# Reading a nanobody interface with a bacterial DUF4325 protein

The target is a bacterial DUF4325 domain-containing protein, or possibly one domain of it: MTFFALKEFGSVLTGREYGKTIYGTLAEKLVHPAGLDFEGVESMGSSFGDEIVIPIARDQGNKIVVRNANQVITSCLMDIAEENQISIEIELRH

The starting binder is a nanobody (VHH): QVQLQESGGGLVQPGGSLRLSCAASGRSVSSLDMSWFRQAPGKEREFVAVATSSGLTKFYADSVQGRFTVSRDDAKNTVYLQMNSLKPEDTAVYYCAIFEDFLRREEPLYWGQGTQVTVSA

Predicted starting complex, target first:
């Protein structure tokens, strides 16, 4: 499984159009199954998250693994999962 | 009164697999988060995995991610832990625990009695 570090795009990840741009960048490199690494990311907006999480999960059986998500990001991810019927596995450190 | 009964523990060689079960009785657990913890000798009890009540979100300790899978069968009031690629470091007593809401970091509502897992050549 390949994890993509989102901190390369900022510590505060918001905006649907920015999400679409980042997904376009990741899509060129995606090897499924793919996961997301939130180390260094402090917050994420739901519209940004929609544009990243949904298309990746749809291309790999409606499932995605994430790691290093803080509580704010975890809550956002859980909302995305429930609204879109995606299975999310969250790796907790320490 | 609610009781949690773990089963499926045992002795296994490194690289082996085990499947733990925890059956709850006394109430339905379908609206609750079901989880696994473990305690190795001389260490504090530590988090292993949670299946949230929706079944859509699962949490794993980084030490077990990719090797362990938590699942639930609400019709049987049971949570499972499939443990693959077992290592000597996984040796512990494994406990089932039930939360009202794991993300809020409240204490578990219920604890099981534990089942021993030993990984040794």
């Amino acid at each position: 499984m390949t994890f993509f570090a989102l901190k390369e795009f900022g510590s505060v990840l918001t905006g649907r159009e920015y999400g679409k741009t980042i997904y376009g960048t990741l899509a060129e490199k995606l090897v499924h199954p793919a996961g997301l690494d939130f180390e260094g990311v402090e917050s994420m907006g739901s519209s940004f998250g929609d544009e990243i999480v949904i298309p990746i999960a749809r291309d790999q059986g409606n499932k995605i693994v994430v790691r290093n998500a803080n509580q704010v990001i975890t809550s956002c991810l859980m909302d995305i999962a429930e609204e879109n019927q995606i299975s999310i596995e969250i790796e907790l450190r320490h | 009164q609610v009781q949690l009964q773990e089963s499926g523990g045992g002795l296994v060689q490194p690289g082996g697999s085990l499947r733990l079960s925890c059956a709850a009785s006394g109430r339905s657990v379908s609206s609750l988060d079901m989880s696994w913890f473990r305690q190795a000798p001389g260490k504090e009890r530590e988090f292993v995995a949670v299946a949230t009540s929706s079944g859509l979100t699962k949490f794993y300790a980084d030490s077990v991610q990719g090797r362990f899978t938590v699942s639930r069968d609400d019709a049987k009031n049971t949570v499972y832990l499939q443990m693959n690629s077992l290592k000597p470091e996984d040796t512990a007593v494994y406990y089932c625990a039930i939360f009202e809401d794991f993300l809020r970091r409240e204490e578990p509502l219920y604890w099981g009695q534990g089942t021993q897992v030993t990984v040794s050549a």

All structures and outcomes here are computed predictions, and none comes from experiment. Residues are numbered sequentially along each chain, without an antibody numbering scheme.

The site combines a target strand, around I88 to L92, with a helix carrying Q71, T74, M78, A81 and E82. The binder's CDR2 and adjoining framework form backbone hydrogen bonds along the strand, while side chains from CDR2 and CDR3 reach the helix. Each round mutates the binder and compares the result with the working design, the best so far, which at first is the starting nanobody.

## Round 1: S54→K/K58→I

Should we expect S54→K/K58→I to boost binding?

Prediction: No, expect a steep decline.

In CDR2, S54 only grazes target E82, while K58 pairs its backbone with target I88 and I90. The variant has no reliable docked position. Isoleucine could in principle keep those backbone bonds, and lysine at 54 might suit E82, so the contacts offer no clear cause. Either mutation could be responsible.

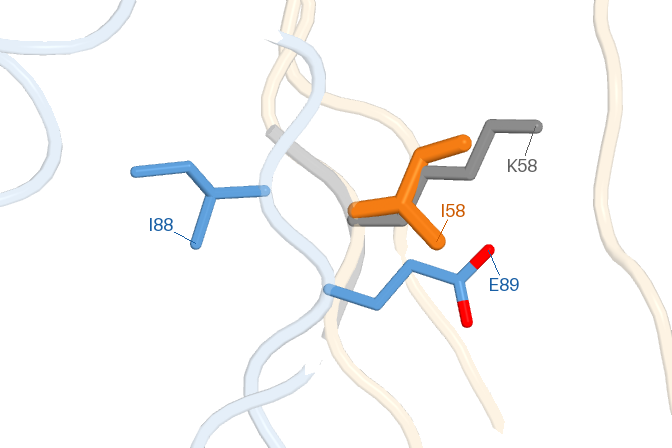
K58→I is overlaid on the earlier pose near target I88 and E89, with the old side chain gray, the new one orange and target residues blue. The close-ups each come from a single predicted structure, whose polar contacts are dashed; some don't hold up in repeat predictions, and the text doesn't count them.

## Round 2: L103→F

Where does the L103→F variant stand relative to the working design?

Prediction: Far behind it.

L103, in CDR3, rests against target T74 and M78, and its backbone hydrogen-bonds to target Q71. With phenylalanine, the complex cannot be placed with confidence. The side chain is still hydrophobic, but its rigid six-membered ring may be too bulky for this spot on the helix.

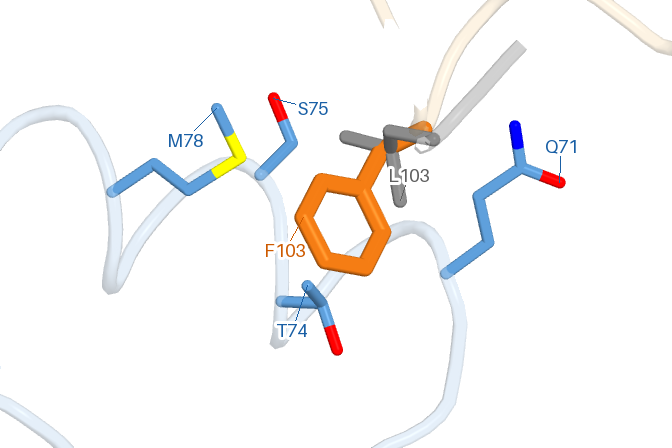
L103→F is shown with target Q71, T74, S75 and M78.

## Round 3: L56→D/R105→N

Is binding preserved in the L56→D/R105→N variant?

Prediction: No, it is greatly reduced.

L56 in CDR2 lies against target A81, E82 and Q85 and makes a backbone bond to I88, whereas R105 in CDR3 just brushes target Q71. No dependable pose remains. Replacing leucine with a negative charge beside E82 is a plausible cause, although the two mutations are not separated.

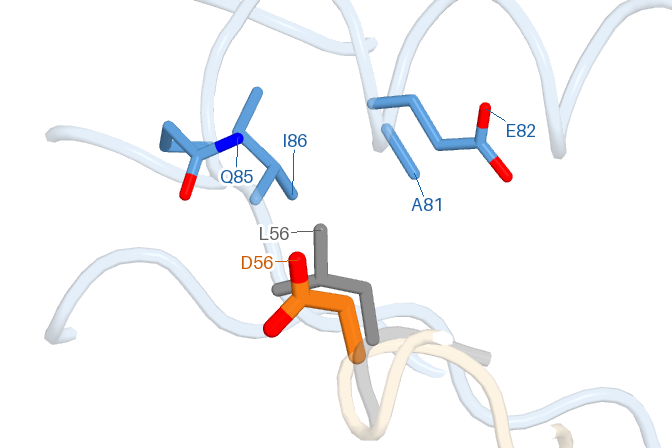
L56→D is overlaid on the earlier pose beside target A81, E82, Q85 and I86.

## Round 4: E100→R

Does E100→R reduce binding?

Prediction: No, binding holds at about the same level.

Neither glutamate nor arginine at this CDR3 position makes lasting contact with the target, which probably explains why reversing the charge matters so little. The mutation is not kept.

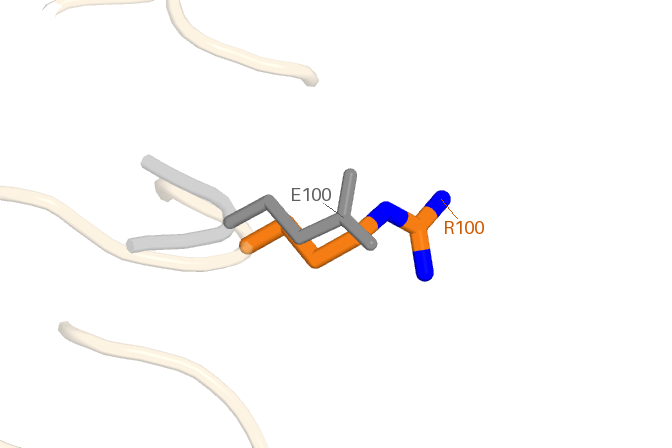
E100→R is shown with no target residue close enough to draw.

## Round 5: T57→G/F102→Y

Is the T57→G/F102→Y variant a stronger binder?

Prediction: No, it is much weaker.

T57 in CDR2 sits against target M78 and I90, and F102 in CDR3 touches target L92. The variant's placement is uncertain. Glycine removes a side chain and loosens the backbone, while tyrosine brings a hydroxyl to a nonpolar contact. Either could do the damage.

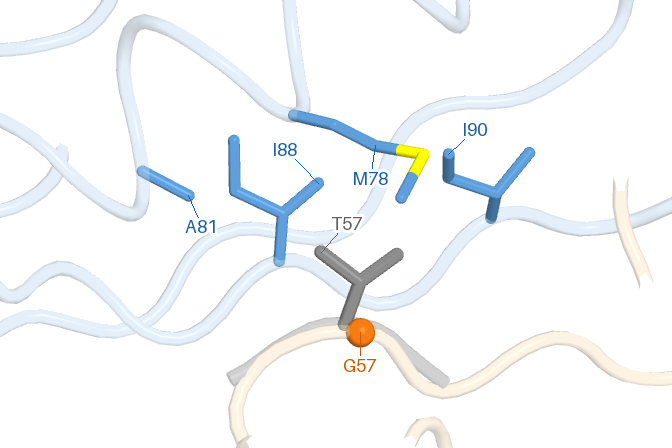
T57→G is overlaid on the earlier pose near target M78, A81, I88 and I90.

## Round 6: L103→P

Should we expect L103→P to improve binding?

Prediction: No, expect a large drop.

Leucine's packing on target T74 and M78 and its backbone bond to Q71 give way to an unresolved pose. Proline has no backbone NH and restricts the chain's shape, so it may prevent CDR3 from meeting Q71 as before.

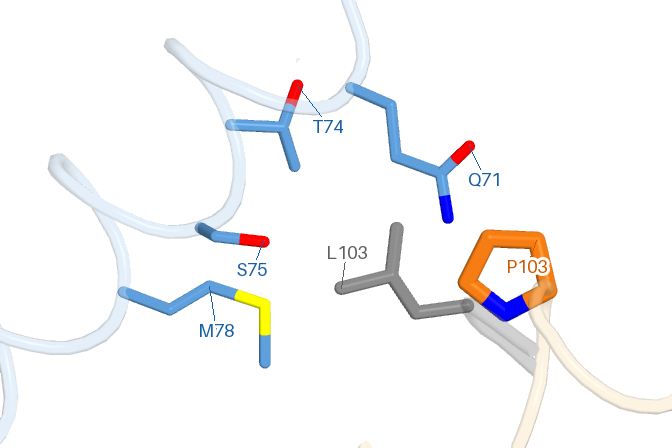
L103→P is overlaid on the earlier pose with target Q71, T74, S75 and M78.

## Round 7: L103→D

How does the L103→D variant compare with the working design?

Prediction: It falls far behind.

No trustworthy arrangement with the target emerges. Aspartate puts a charge where leucine meets target T74 and M78, and shielding a carboxylate from water without a compensating partner is probably costly.

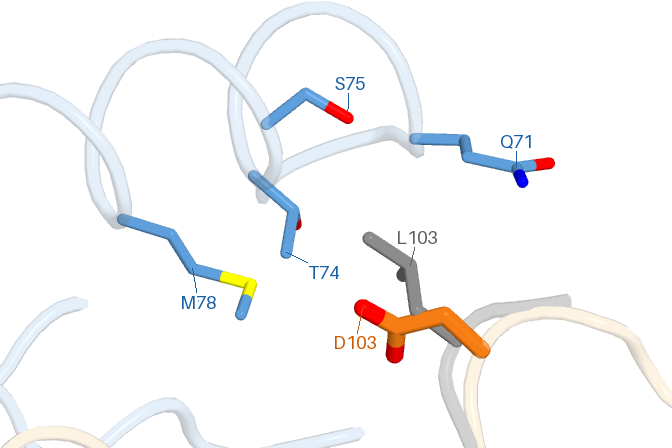
L103→D is overlaid on the earlier pose with target Q71, T74, S75 and M78.

## Round 8: T57→K/L103→Y

Does the T57→K/L103→Y variant preserve binding?

Prediction: No, binding is sharply reduced.

Both original residues touch target M78, with T57 also meeting I90 and L103 meeting T74. The variant does not dock convincingly. A long, charged lysine and a large tyrosine could each disturb this patch, and this round cannot distinguish them.

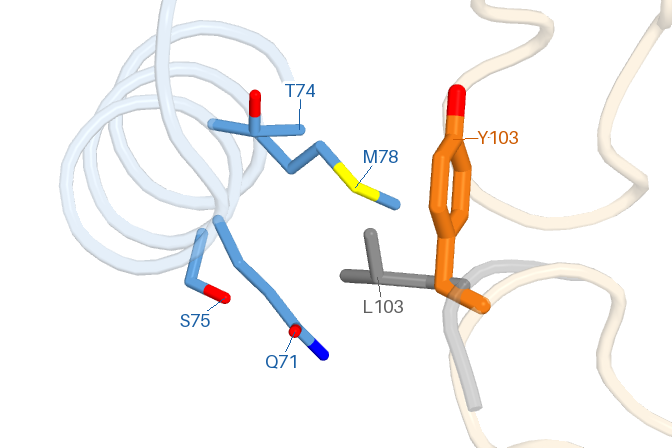
L103→Y, from the double mutant, is overlaid on the earlier pose near target Q71, T74, S75 and M78.

## Round 9: L103→Y

Does L103→Y alone reduce binding?

Prediction: Yes, severely.

Tyrosine by itself is enough to unsettle the pose, so round 8 says little about lysine at 57. Together with phenylalanine, this suggests that a six-membered ring fits poorly against target T74 and M78.

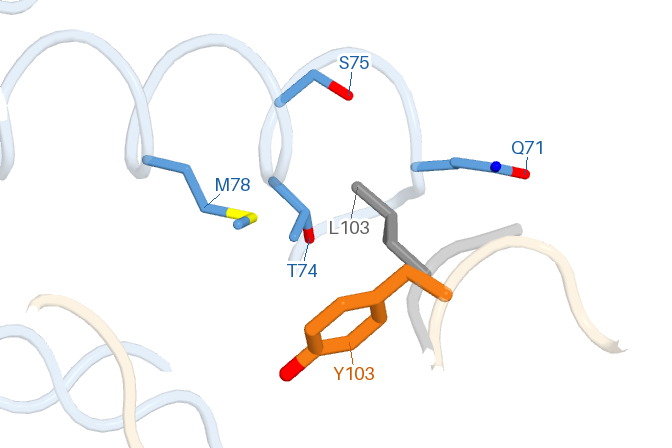
L103→Y alone is overlaid on the earlier pose near target Q71, T74, S75 and M78.

## Round 10: T57→V/E107→P

Is the T57→V/E107→P variant a stronger binder?

Prediction: Yes, stronger.

V57 keeps threonine's contacts with target M78 and I90. It has nearly the same shape, but a methyl replaces the hydroxyl, which should suit these nonpolar neighbours. Position 107 in CDR3 has no persistent target contact before or after, though proline might stiffen the loop. Neither mutation can take sole credit, and both enter the working design.

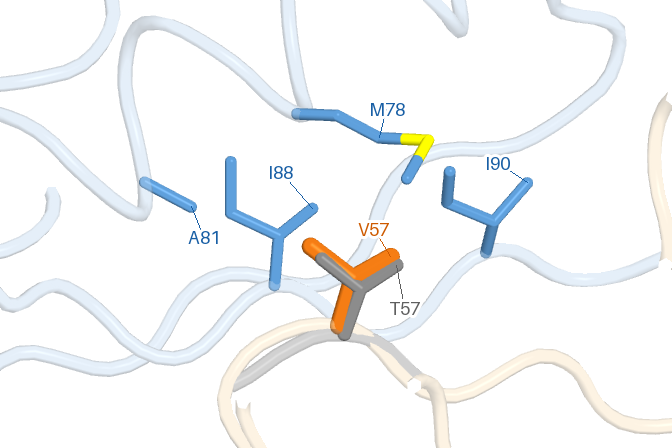
T57→V is shown with target M78, A81, I88 and I90.

## Round 11: V57→A

Should we expect V57→A to boost binding?

Prediction: No, expect a major decline.

Alanine lacks the two methyl branches that valine presents to target M78 and I90, and the pose becomes unreliable. Position 57 appears to need enough bulk to fill the space between the target's helix and strand.

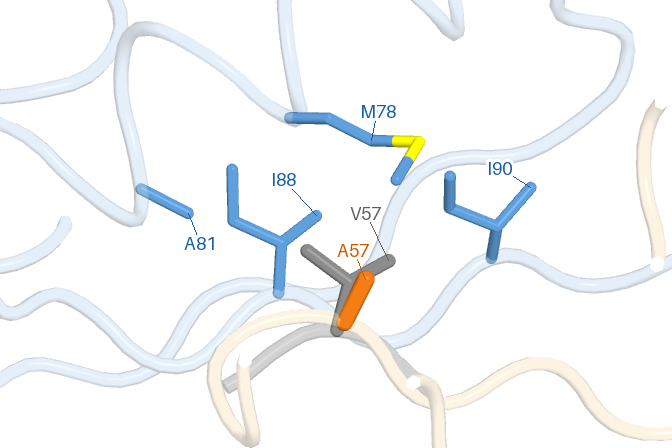
V57→A is overlaid on the earlier pose near target M78, A81, I88 and I90.

## Round 12: F59→W/F102→L

Where does the F59→W/F102→L variant stand against the working design?

Prediction: A long way behind.

F59 in CDR2 spans target T74, I90 and L92, and F102 also touches L92. The variant yields no credible pose. Tryptophan may crowd the first site, or leucine may cover L92 less well. The paired mutations leave that open.

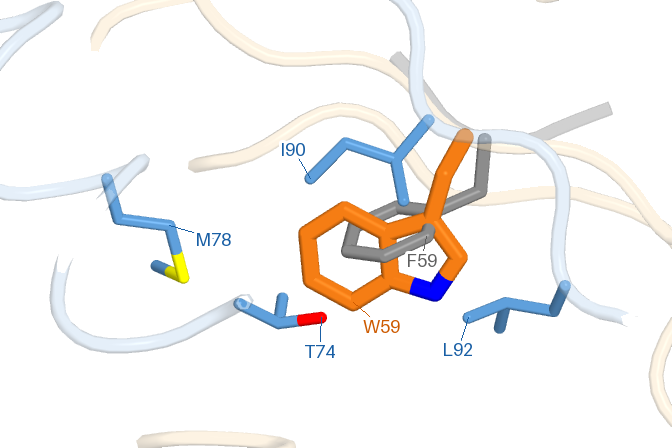
F59→W is shown with target T74, M78, I90 and L92.

## Round 13: L103→V

Is binding preserved in the L103→V variant?

Prediction: It is preserved and improved.

Valine retains the backbone bond to target Q71 and the packing on T74 and M78, and now also packs against Q71. Its shorter, branched side chain may let the loop settle more snugly on the helix. Binder D62 stops packing against target H94, but the balance is favorable, and V103 joins V57 and P107 in the working design.

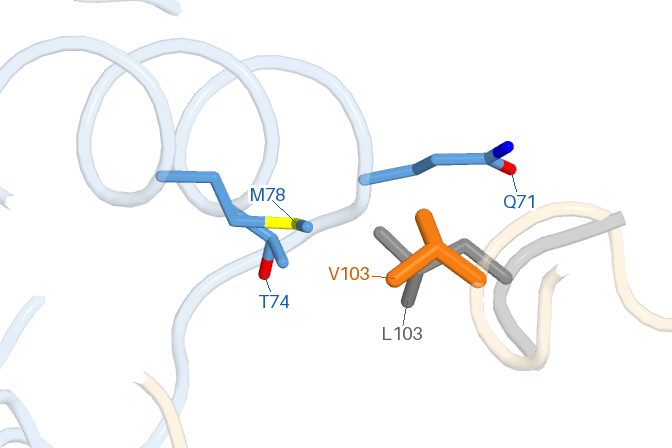
L103→V is shown with target Q71, T74 and M78.

## Round 14: L56→I

Does L56→I reduce binding?

Prediction: Yes, greatly.

The pose in which L56 meets target A81, E82 and Q85 and bonds to the I88 backbone is no longer confidently found. Isoleucine matches leucine in size and is similarly hydrophobic, but branches closer to the backbone. Shape therefore seems to matter at this position.

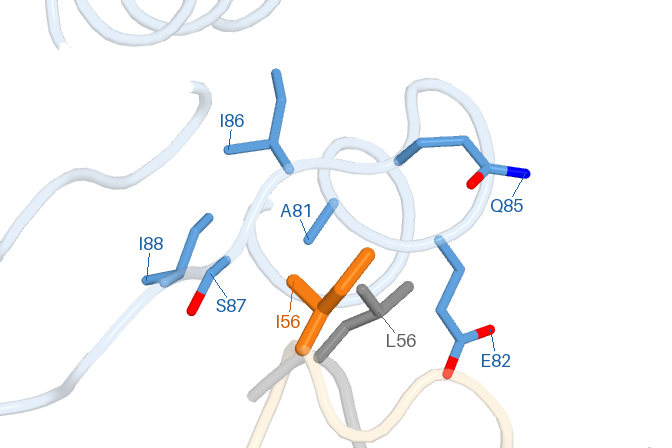
L56→I is shown with target A81, E82, Q85, I86, S87 and I88.

## Round 15: V103→N

Is the V103→N variant a stronger binder?

Prediction: No, it binds about as well.

Asparagine keeps the backbone bond to target Q71 and the contacts with T74 and M78. It trades packing on Q71 for a hydrogen bond to that residue's backbone. A polar side chain is thus acceptable, which points to charge as aspartate's problem, although round 7 used an earlier design. Valine stays.

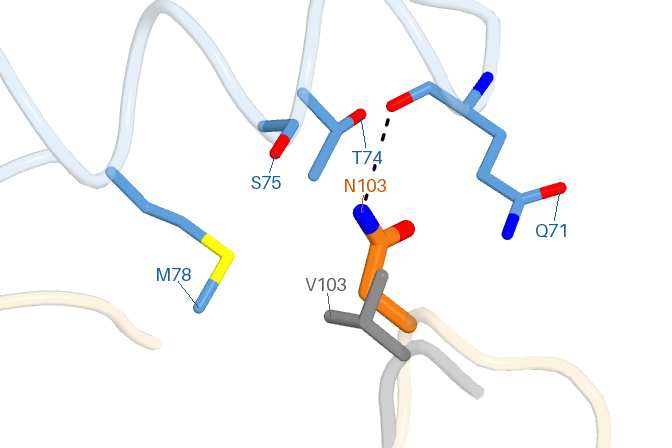
V103→N is shown with target Q71, T74, S75 and M78.

## Round 16: S54→R/V103→T

Should we expect S54→R/V103→T to boost binding?

Prediction: No, expect little change.

S54 now packs against target E82, and arginine adds a salt bridge to that contact, while binder L56 loses its own contact with E82. T103 keeps the backbone bond to target Q71 and touches M78, but gives up packing on Q71 and T74. Gains and losses may cancel, or each may be minor. Neither mutation is kept.

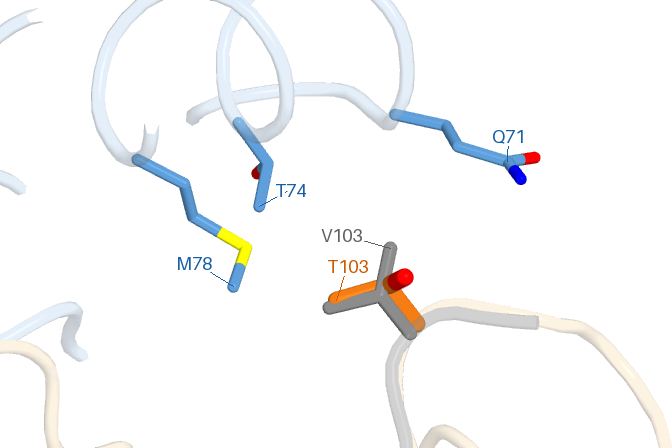
V103→T is shown with target Q71, T74 and M78.

## Round 17: V103→H/R104→L

Where does the V103→H/R104→L variant stand relative to the working design?

Prediction: About level with it.

Histidine keeps all of valine's contacts and adds a hydrogen bond to target S75. Its smaller, polar ring seems to fit where phenylalanine and tyrosine did not, though the surrounding sequence now differs. Next door in CDR3, leucine loses R104's glancing contact with target Q71, and elsewhere binder D62 packs against target H94 again. The added contacts bring no net gain, so the working design is unchanged.

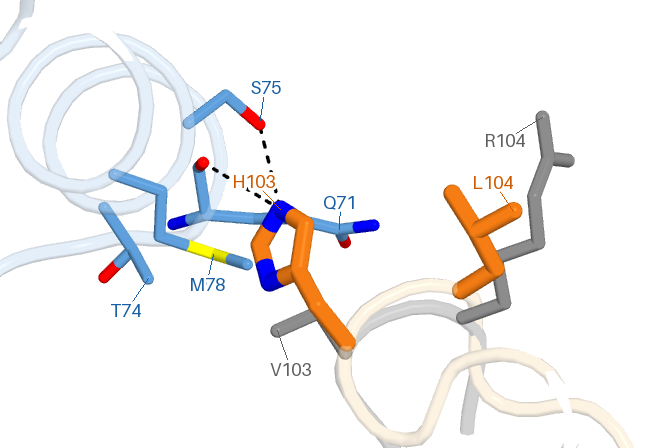
V103→H/R104→L is shown with target Q71, T74, S75 and M78.

## Round 18: F59→N

Is binding preserved in the F59→N variant?

Prediction: No, it is heavily reduced.

Asparagine replaces the ring lying across target T74, I90 and L92, and the binder has no well-defined position. A small polar amide probably cannot cover this largely hydrophobic surface.

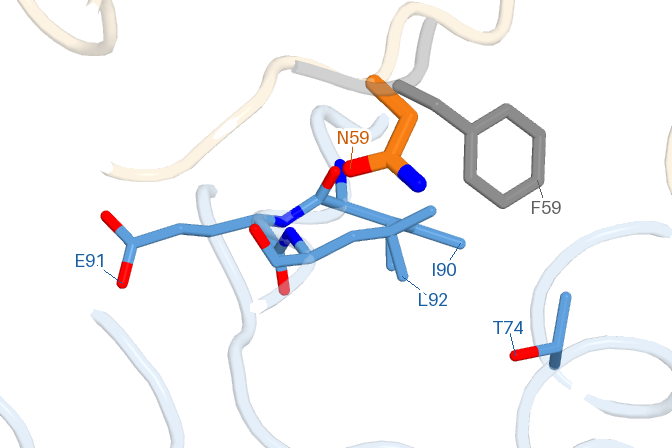
F59→N is overlaid on the earlier pose near target T74, I90, E91 and L92.

## The resulting design

The best design overall carries T57→V/L103→V/E107→P: QVQLQESGGGLVQPGGSLRLSCAASGRSVSSLDMSWFRQAPGKEREFVAVATSSGLVKFYADSVQGRFTVSRDDAKNTVYLQMNSLKPEDTAVYYCAIFEDFVRREPPLYWGQGTQVTVSA

It is predicted to bind far better than the starting nanobody, and its interface is modelled with confidence.

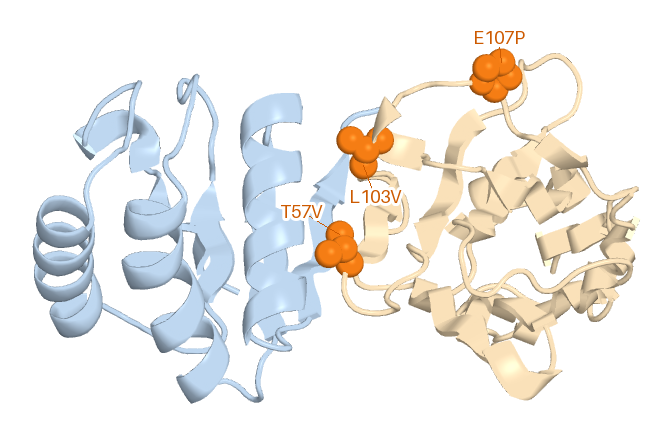
The final complex shows the target in pale blue, the binder in pale orange and the side chains that differ from the start as orange spheres.

## What this target wants

The predictions favor a binder that pairs with the target's strand and fits closely against the neighbouring helix. Binder L56, K58, Y60 and D62 supply backbone bonds to target I88, I90 and L92. Binder Q65 hydrogen-bonds to target E89, while F47 and F102 cover L92. Of these side chains, only L56 is tested alone.

In CDR2, the predictions favor leucine at 56, where even isoleucine fares badly. Position 57 does well with a compact, branched side chain against target M78 and I90, valine in the best design, and alanine appears too small. At 59, phenylalanine is strongly favored over the small, polar asparagine.

In CDR3, position 103 is best served by a modest, uncharged side chain that leaves the backbone bond to target Q71 intact. Valine improves on leucine and asparagine does about as well as valine, as do threonine and histidine within double mutants. Phenylalanine, tyrosine, proline and aspartate are the ones to avoid. Proline at 107 is retained, though its own contribution is unknown. Variants that add a salt bridge to target E82 or a hydrogen bond to S75 show no predicted advantage, so close fit looks like the better guide on this surface.